# Supplementary Note: Residue replacements in a minibinder against a DUF6318 domain-containing protein from *Cellulomonas*

Target, DUF6318 domain-containing protein: MPPVPGTDPTTRPQRPAAFDGPADKESAGAIAEYYLHLFAYAAATHDLDEMKELTSSTCTYCNKLIDLIEQYEAEGVVTEGGAIRVDDIAVMDRSDTLFTATVTYTQAASREIGPGGDVVAEGSGGKRVHEIDVLKHEGSWVVTAWLSR

Starting binder: PPFFDDDDPQFLADAIASLVSVLDRYLRRREEREDGGDDDGPSFDGAADEITEAEFNALVRQLASFLIAYIEIQRRGREAQ

A model of the two together, with the target as the first chain:
């Protein structure tokens, strides 16, 4: 699978202006996109600080990914590849402060490399359509769900 | 620990709305997958949204807890007026 042109996953994403913006669909979409780049970044670097700060305990899939990244860090497993390009975002408001972003994105193939240099896992990459729920509460955004479509 | 404040009724209302939406979508997905889905553990490759029965039940219990707290706060707020 050829590499997906997109954001280098080892580059720390910058918080979008949406964090200081209103609770609306446009801001919610920007937060969801930022979160996807945070995932790619955390998978590549094991730096979970920002992802954990934004993740609600209610997001089962988010926390499974965080646990796996922690496991890989503990085992000395390094992830190569997995760059994400967001192709489309459609946002549905569920309330004045709760939004579901349906994100279509393409993920590059990836490999997990053990400390001895062996490949312990591979991902083929591909096109994904996922729902990411974001909630604005007391000036902060938080991700409350991440579901595949 | 939950990120929601049990004493803030707006916070609880937002948490409840989020959990209801999530549980409804998980239930719909389980019905759609019953005919052909085969679930794997978590992976970075964007595997299908997997939730175990135990994880689903934990979310249901969390929703029940938030509903009880919300109802209690609303009743006590009305009595204090």
């Amino acid at each position: 699978m050829p590499p997906v042109p997109g954001t280098d996953p080892t580059t720390r994403p910058q918080r979008p202006a949406a964090f200081d913006g209103p609770a609306d669909k446009e801001s919610a979409g920007a937060i969801a996109e930022y979160y996807l780049h945070l995932f790619a970044y955390a998978a590549a670097t094991h730096d979970l600080d920002e992802m954990k700060e934004l993740t609600s305990s209610t997001c089962t899939y988010c926390n499974k990914l965080i646990d796996l990244i922690e496991q890989y860090e503990a085992e000395g497993v390094v992830t190569e590849g997995g760059a994400i390009r967001v192709d489309d975002i459609a946002v549905m408001d569920r309330s004045d402060t709760l939004f579901t972003a349906t994100v279509t994105y393409t993920q590059a193939a990836s490999r997990e490399i053990g400390p001895g240099g062996d490949v312990v896992a591979e991902g083929s990459g591909g096109k994904r359509v996922h729902e990411i729920d974001v909630l604005k509460h007391e000036g902060s955004w938080v991700v409350t769900a991440w579901l595949s479509r | 620990p939950p990120f929601f404040d049990d004493d803030d009724p707006q916070f609880l209302a937002d948490a409840i709305a989020s959990l209801v939406s999530v549980l409804d979508r998980y239930l719909r997905r389980r019905e759609e997958r019953e005919d052909g889905g085969d679930d794997d553990g978590p992976s970075f490759d964007g595997a299908a949204d997997e939730i175990t029965e135990a994880e689903f039940n934990a979310l249901v219990r969390q929703l029940a807890s938030f509903l009880i707290a919300y109802i209690e706060i609303q009743r006590r707020g009305r009595e204090a007026q």

All structures and binding effects described here were computed, and none was measured.

## The first helix and the loop leading into it

Variant 1 combined S21Y, R25D and R33L, all on the binder's first helix. S21 had hydrogen-bonded to the target's R94. R25 had formed salt bridges with the target's E131 and D133 and packed against L147, although it also sat near the like-charged R94. R33 had held no lasting contact. The variant ranked worse than the starting design, which remained the incumbent. The model found no reliable placement for the three new side chains, so no new contacts can be described. R25D probably contributed, since it set a negative charge where an arginine had paired with two acids, but the three replacements were not separated.

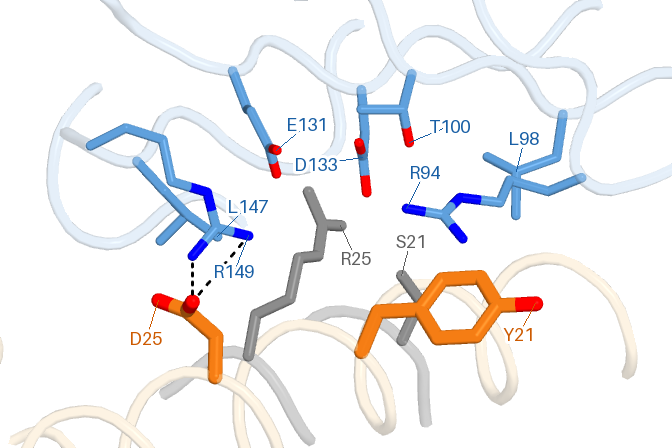
Binder replacements R25D and S21Y near target residues R94, E131, D133 and L147, with old side chains in gray, new ones in orange and the target in blue. Only one of the repeated predictions is pictured each time, with dashes for its possible hydrogen bonds; a bond that most other predictions lack is treated as absent in the text.

Variant 2 carried a single replacement, D7S, in the loop before the first helix, where D7 had made no lasting contact with the target. The predicted effect was neutral, and the incumbent stayed in place. S7 made no lasting contact either, which fits a position that contributes little to the interface.

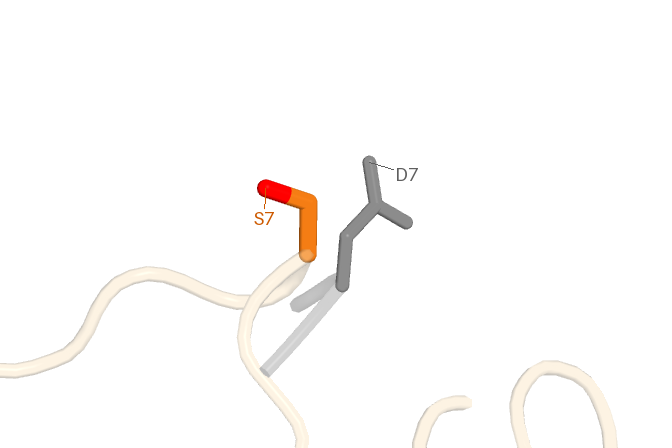
Binder replacement D7S, with no target residue close enough to be drawn.

Variant 3 paired F3D, near the start of the same loop, with I51L, in the loop before the second helix. F3 had packed against the target's V142, and I51 against T60. Predicted affinity was essentially unchanged, and neither replacement was kept. D3 lost the V142 contact, while L51 preserved the one to T60. Elsewhere, the binder's V22 took over packing on L147 from Y26. The contact made by F3 was perhaps worth little, though an offsetting gain cannot be excluded.

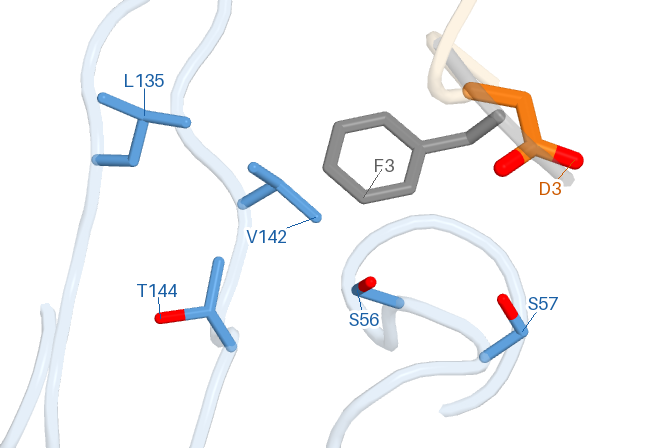
Binder replacement F3D near target residues L135, V142 and T144.

Variant 4 returned to the first helix with R30A alone. R30 had made no lasting contact with the target. This variant ranked better, and R30A was carried forward into a new incumbent. A30 touched nothing either. Nearby, R29 gained a hydrogen bond to the target's S148, while D49 lost its packing on that residue. These small shifts do not clearly explain the improvement.

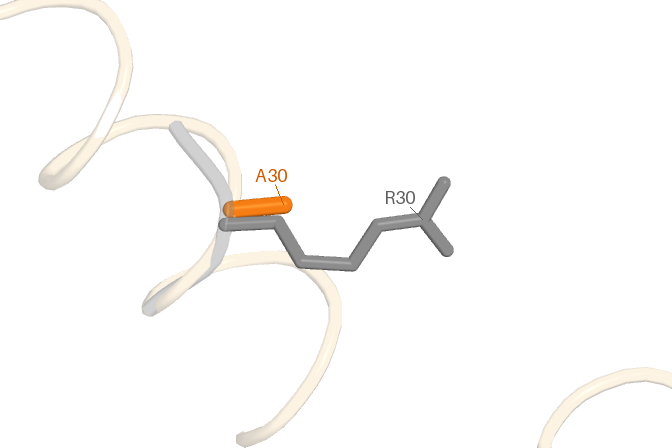
Binder replacement R30A, with no target residue close enough to be drawn.

## The middle of the first helix and the connecting loop

Variant 5 joined V22Q, midway along the first helix, to A47V, in the loop between the helices. V22 had only skirted the target's D133, T144, A145 and L147, and A47 had been similarly marginal to L65 and L68. The pair was predicted to be beneficial, and both replacements entered the incumbent. The Q22 side chain now hydrogen-bonded to the backbone of T58 and T144 and packed on A145, while V47 packed against Y61, K64, L65 and L68. In the loop, P42 gained a backbone hydrogen bond to R128 and S43 a hydrogen bond to H130, though F44 lost its packing on A43 and I69. A polar side chain at 22 and a larger hydrophobic one at 47 both plausibly helped, but their shares are unknown.

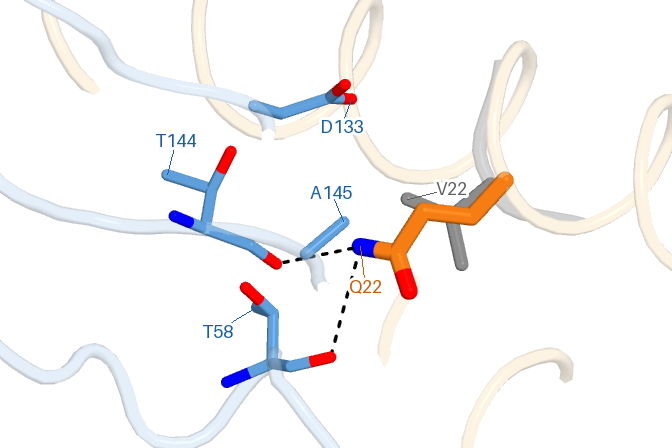
Binder replacement V22Q near target residues T58, T144 and A145.

Variant 6 changed two neighbors in the connecting loop, P42K and S43T. P42 had made a backbone hydrogen bond to the target's R128. S43 had packed on F39 and W146, made backbone hydrogen bonds to Y61 and Q107, and hydrogen-bonded to Y105 and H130. The predicted effect was negative, and the incumbent was retained. The K42 side chain hydrogen-bonded to the backbone of K127, but T43 kept only marginal contact with Y61, Q107 and R128. F44 lost L68, and D45 came close to the like-charged E112. One likely reason is that K42 brought a positive charge to a stretch already holding K127 and R128.

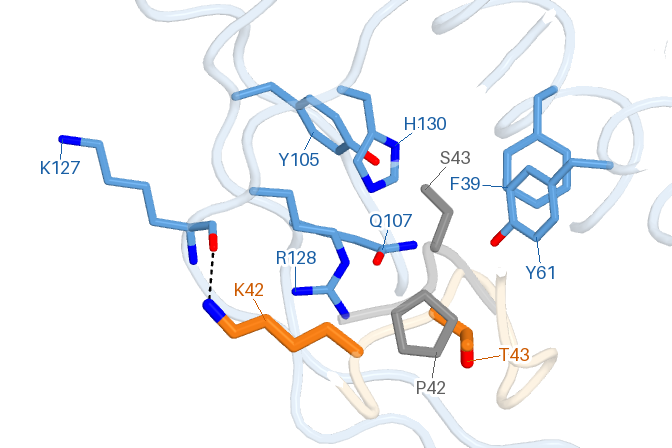
Binder replacements P42K and S43T near target residues Y61, Y105, K127, R128 and H130.

Variant 7 comprised P1K, at the binder's first residue, and R29W, toward the far end of the first helix. P1 had lain at the edge of contact with the target's E53, and R29 had hydrogen-bonded to S148. The variant ranked worse, so neither replacement was retained. K1 made no lasting contact. W29 packed against E131, L147, S148 and R149 but no longer hydrogen-bonded to S148, and S43 lost its bond to H130. A large, mostly nonpolar ring may suit this polar, charged patch poorly, despite the added packing.

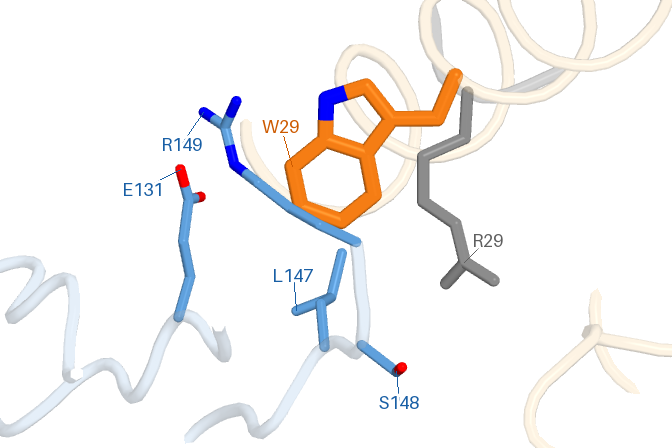
Binder replacement R29W near target residues E131, L147, S148 and R149.

Variant 8 tested S43T again, this time with D39E. D39 had been only marginally close to the target's R149, and S43 held the same packing and hydrogen bonds as before variant 6. Predicted affinity hardly moved, and the incumbent stood. E39 remained marginal to R149. T43 preserved every S43 contact and added packing on Y61. Both replacements were conservative, one keeping its charge and the other its hydroxyl, which probably accounts for the small effect.

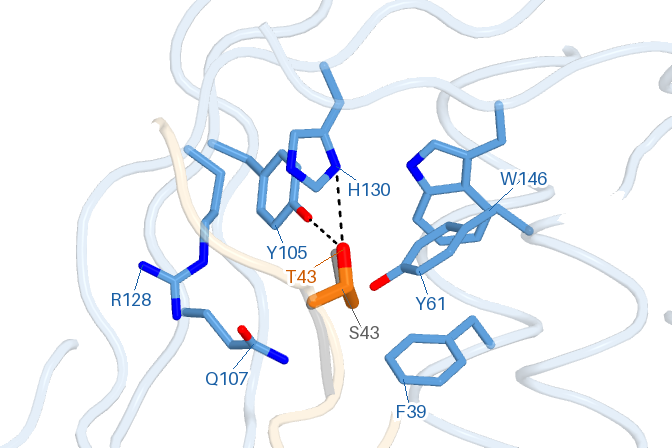
Binder replacement S43T near target residues F39, Y61, Y105, Q107, H130 and W146.

## Both helices, facing L147, R94 and K64

Variant 9 placed a tryptophan on each helix, Y26W on the first and E55W on the second. Y26 had packed on the target's L147. E55 had packed on T60 and K64 and formed a salt bridge with K64. The combination ranked far worse and was set aside. Neither tryptophan could be placed reliably, so the new contacts are unknown. Loss of the negative charge opposite K64 is a plausible cause, though Y26W may have contributed.

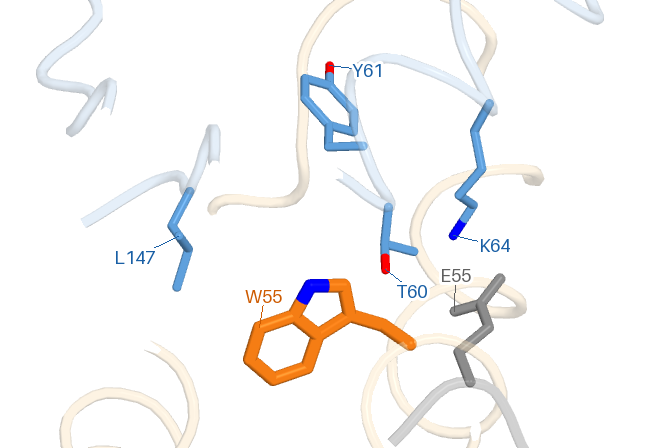
Binder replacement E55W near target residues T60, Y61 and K64, with the variant laid onto the earlier design's pose.

Variant 10 introduced adjacent tryptophans on the first helix, S21W and Q22W. S21 had hydrogen-bonded to and packed on the target's R94, while Q22 had hydrogen-bonded to the backbone of T58 and T144 and packed on A145. Predicted affinity decreased sharply, and the incumbent was unchanged. W21 still packed on R94, and W22 packed on A145 and L147, but the hydrogen bonds from both positions were gone. The binder's loop also lost contacts to H130, G123 and K64. Nonpolar bulk probably did not make up for the lost polar contacts.

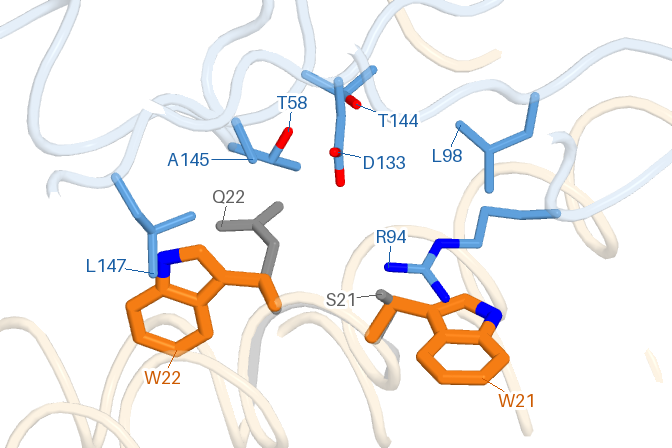
Binder replacements S21W and Q22W near target residues T58, R94, T144, A145 and L147.

Variant 11 combined Q10D and D14S on the first helix with E55Y on the second. Q10 had made no lasting contact. D14 had hydrogen-bonded to the target's T97 and packed on L135, and E55 still held its salt bridge with K64 and its packing on T60 and K64. The trio was predicted to be strongly deleterious, and none of it was kept. Again, the new side chains had no dependable placement. As with E55W, E55Y removed the charge that had paired with K64, a likely but not isolated cause.

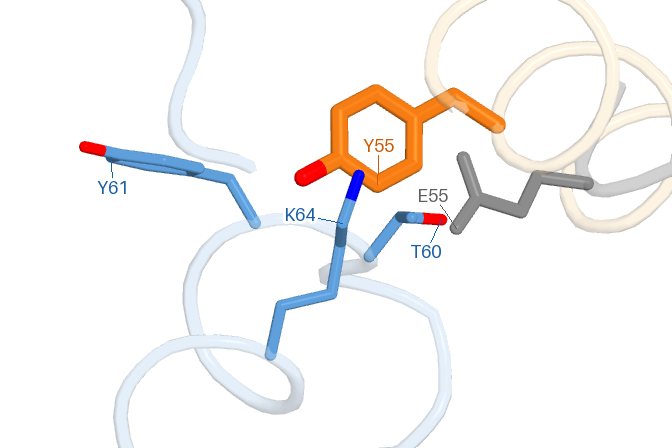
Binder replacement E55Y near target residues T60, Y61 and K64, with the variant laid onto the earlier design's pose.

## The loop aromatic and the outer face of the first helix

Variant 12 brought together R29T, F44W and G46F. R29 had hydrogen-bonded to the target's S148. F44 had packed on F39, L65, L68, Y72 and E112, and G46 had come only marginally close to L68. The outcome was neutral, leaving the incumbent in place. T29 made no lasting contact, W44 kept all of F44's packing while adding A43, I69 and a hydrogen bond to E112, and F46 packed on Y61. The whole binder shifted, however, and Q22 lost its hydrogen bond to the backbone of T144. Gains and losses may have roughly cancelled.

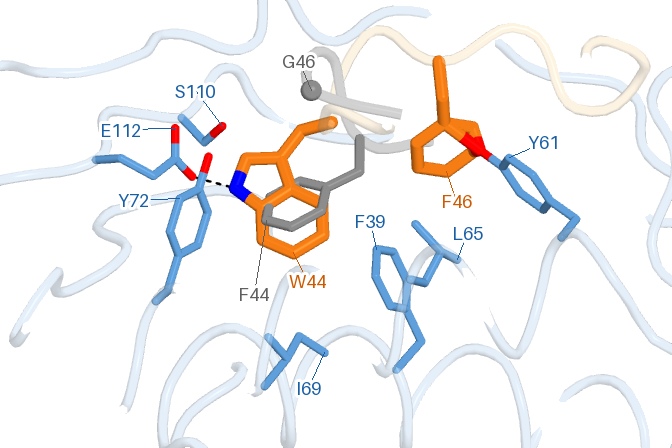
Binder replacements F44W and G46F near target residues F39, Y61, L65, I69, Y72 and E112.

Variant 13 consisted of Y26R, on the first helix, and D40K, in the connecting loop. Y26 had packed on the target's L147 and D40 on V129. The variant ranked worse, and the incumbent held. R26 still packed on L147, but K40 was left with only marginal contact to S148. S43 lost its hydrogen bond to H130, and A48 lost its backbone hydrogen bond to K64. D40K may have been unfavorable because V129 directly follows the positively charged K127 and R128.

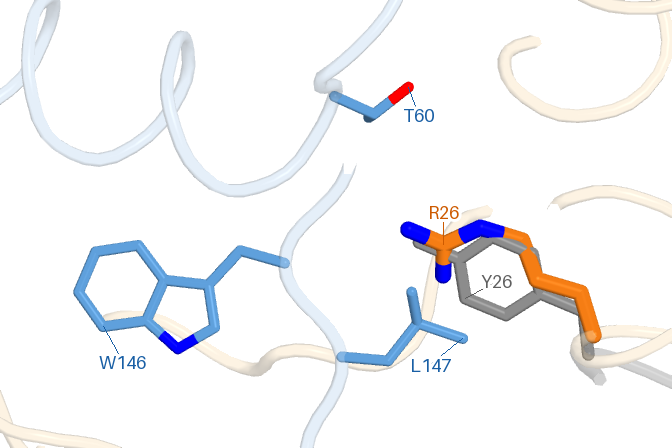
Binder replacement Y26R near target residues T60, W146 and L147.

Variant 14 changed two first-helix residues, L19A and R25W. L19 had packed on the target's T58, and R25 had kept its salt bridges with E131 and D133, its packing on L147 and its closeness to R94. Predicted affinity was about the same, so the incumbent did not change. A19 lost the T58 contact. W25 packed on L147 and S148, and its side chain hydrogen-bonded to the backbone of S148. S18 gained a hydrogen bond to D133, while R29 lost its bond to S148. The new contacts may have offset the lost salt bridges.

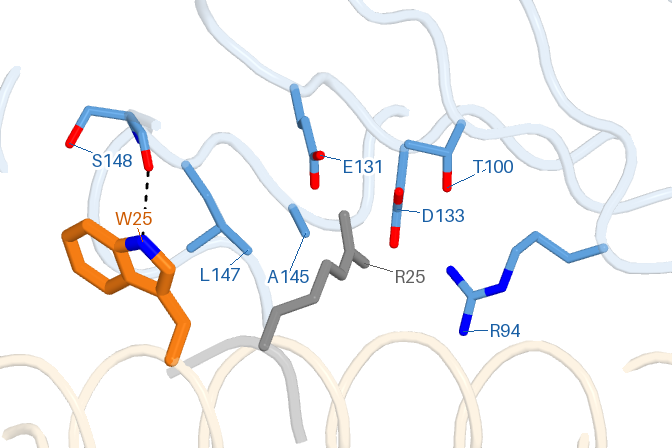
Binder replacement R25W near target residues R94, E131, D133, L147 and S148.

## The start of the first helix and the loop near K64

Variant 15 paired A15M, early in the first helix, with A48T, in the connecting loop. A15 had made no lasting contact, whereas A48 had made a backbone hydrogen bond to the target's K64. The pair ranked better, and both replacements were carried forward. M15 packed on T58 and T144, and T48 maintained the backbone bond to K64. F44 also regained packing on A43. The larger nonpolar side chain at 15 probably helped by filling space that alanine had left open.

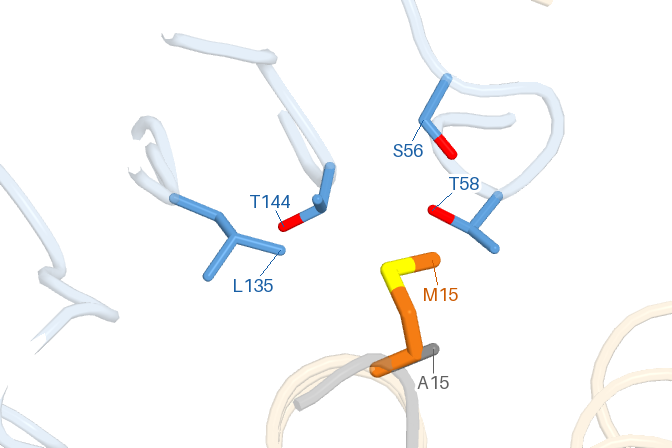
Binder replacement A15M near target residues T58 and T144.

Variant 16 united A17L, on the first helix, S43T, in the connecting loop, and I68A, on the second helix. A17 had been only marginally close to the target's L98. S43 had made backbone hydrogen bonds to Y61 and Q107 and a hydrogen bond to Y105, and I68 had made no lasting contact. Predicted affinity increased, and all three replacements joined the incumbent. L17 packed on R94 and L98. T43 kept the earlier bonds, added one to H130, and packed on F39, Y61 and W146. A68 remained without contact. Greater nonpolar contact from L17 is a reasonable explanation, but the three effects were not separated.

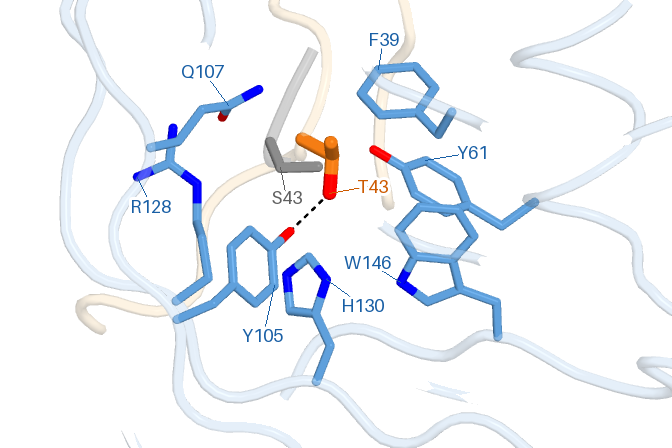
Binder replacement S43T near target residues F39, Y61, Y105, Q107, H130 and W146.

This last incumbent was the best design overall, ranking far better than the start by prediction. It carried A15M, A17L, V22Q, R30A, S43T, A47V, A48T and I68A.

Best design: PPFFDDDDPQFLADMILSLVSQLDRYLRRAEEREDGGDDDGPTFDGVTDEITEAEFNALVRQLASFLAAYIEIQRRGREAQ

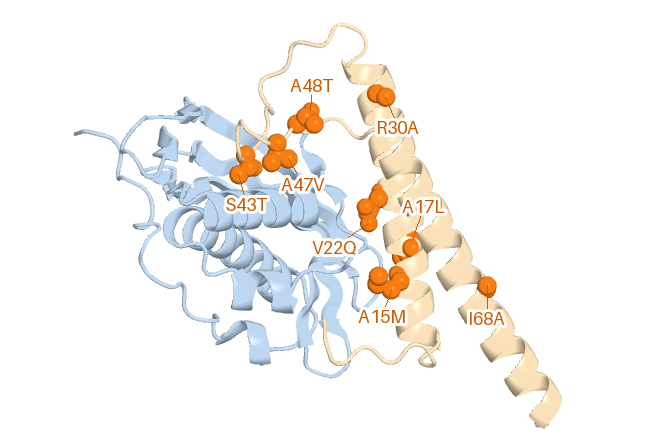
The whole final complex, with the target in pale blue, the binder in pale orange and side chains that differ from the start as orange spheres.

## What this target wants from a binder

The predictions favored a first helix with nonpolar side chains at 15 and 17, facing the target's T58, T144 and L98, and a polar glutamine at 22, reaching the backbone of T58 and T144. S21 added a hydrogen bond to R94. Tryptophans at 21 and 22 together were strongly disfavored.

R25 paired with E131 and D133, but was not strictly required, since R25W was neutral alongside L19A. At 29, arginine offered polar contact with S148. Threonine was tolerated there in a mixed variant, while tryptophan appeared in one that ranked worse.

In the connecting loop, the predictions favored a small hydroxyl residue at 43, an aromatic at 44 for the pocket around F39, L65, L68 and Y72, and valine at 47. Threonine at 43 accompanied poor, neutral and good results, so its own effect is uncertain. Added lysines at 42 and 40, near K127 and R128, are best avoided.

On the second helix, E55 should stay acidic to pair with K64. Both aromatic replacements there fell in variants that ranked far worse, although neither was tested alone. Only D7S and R30A were isolated, so the other lessons remain provisional.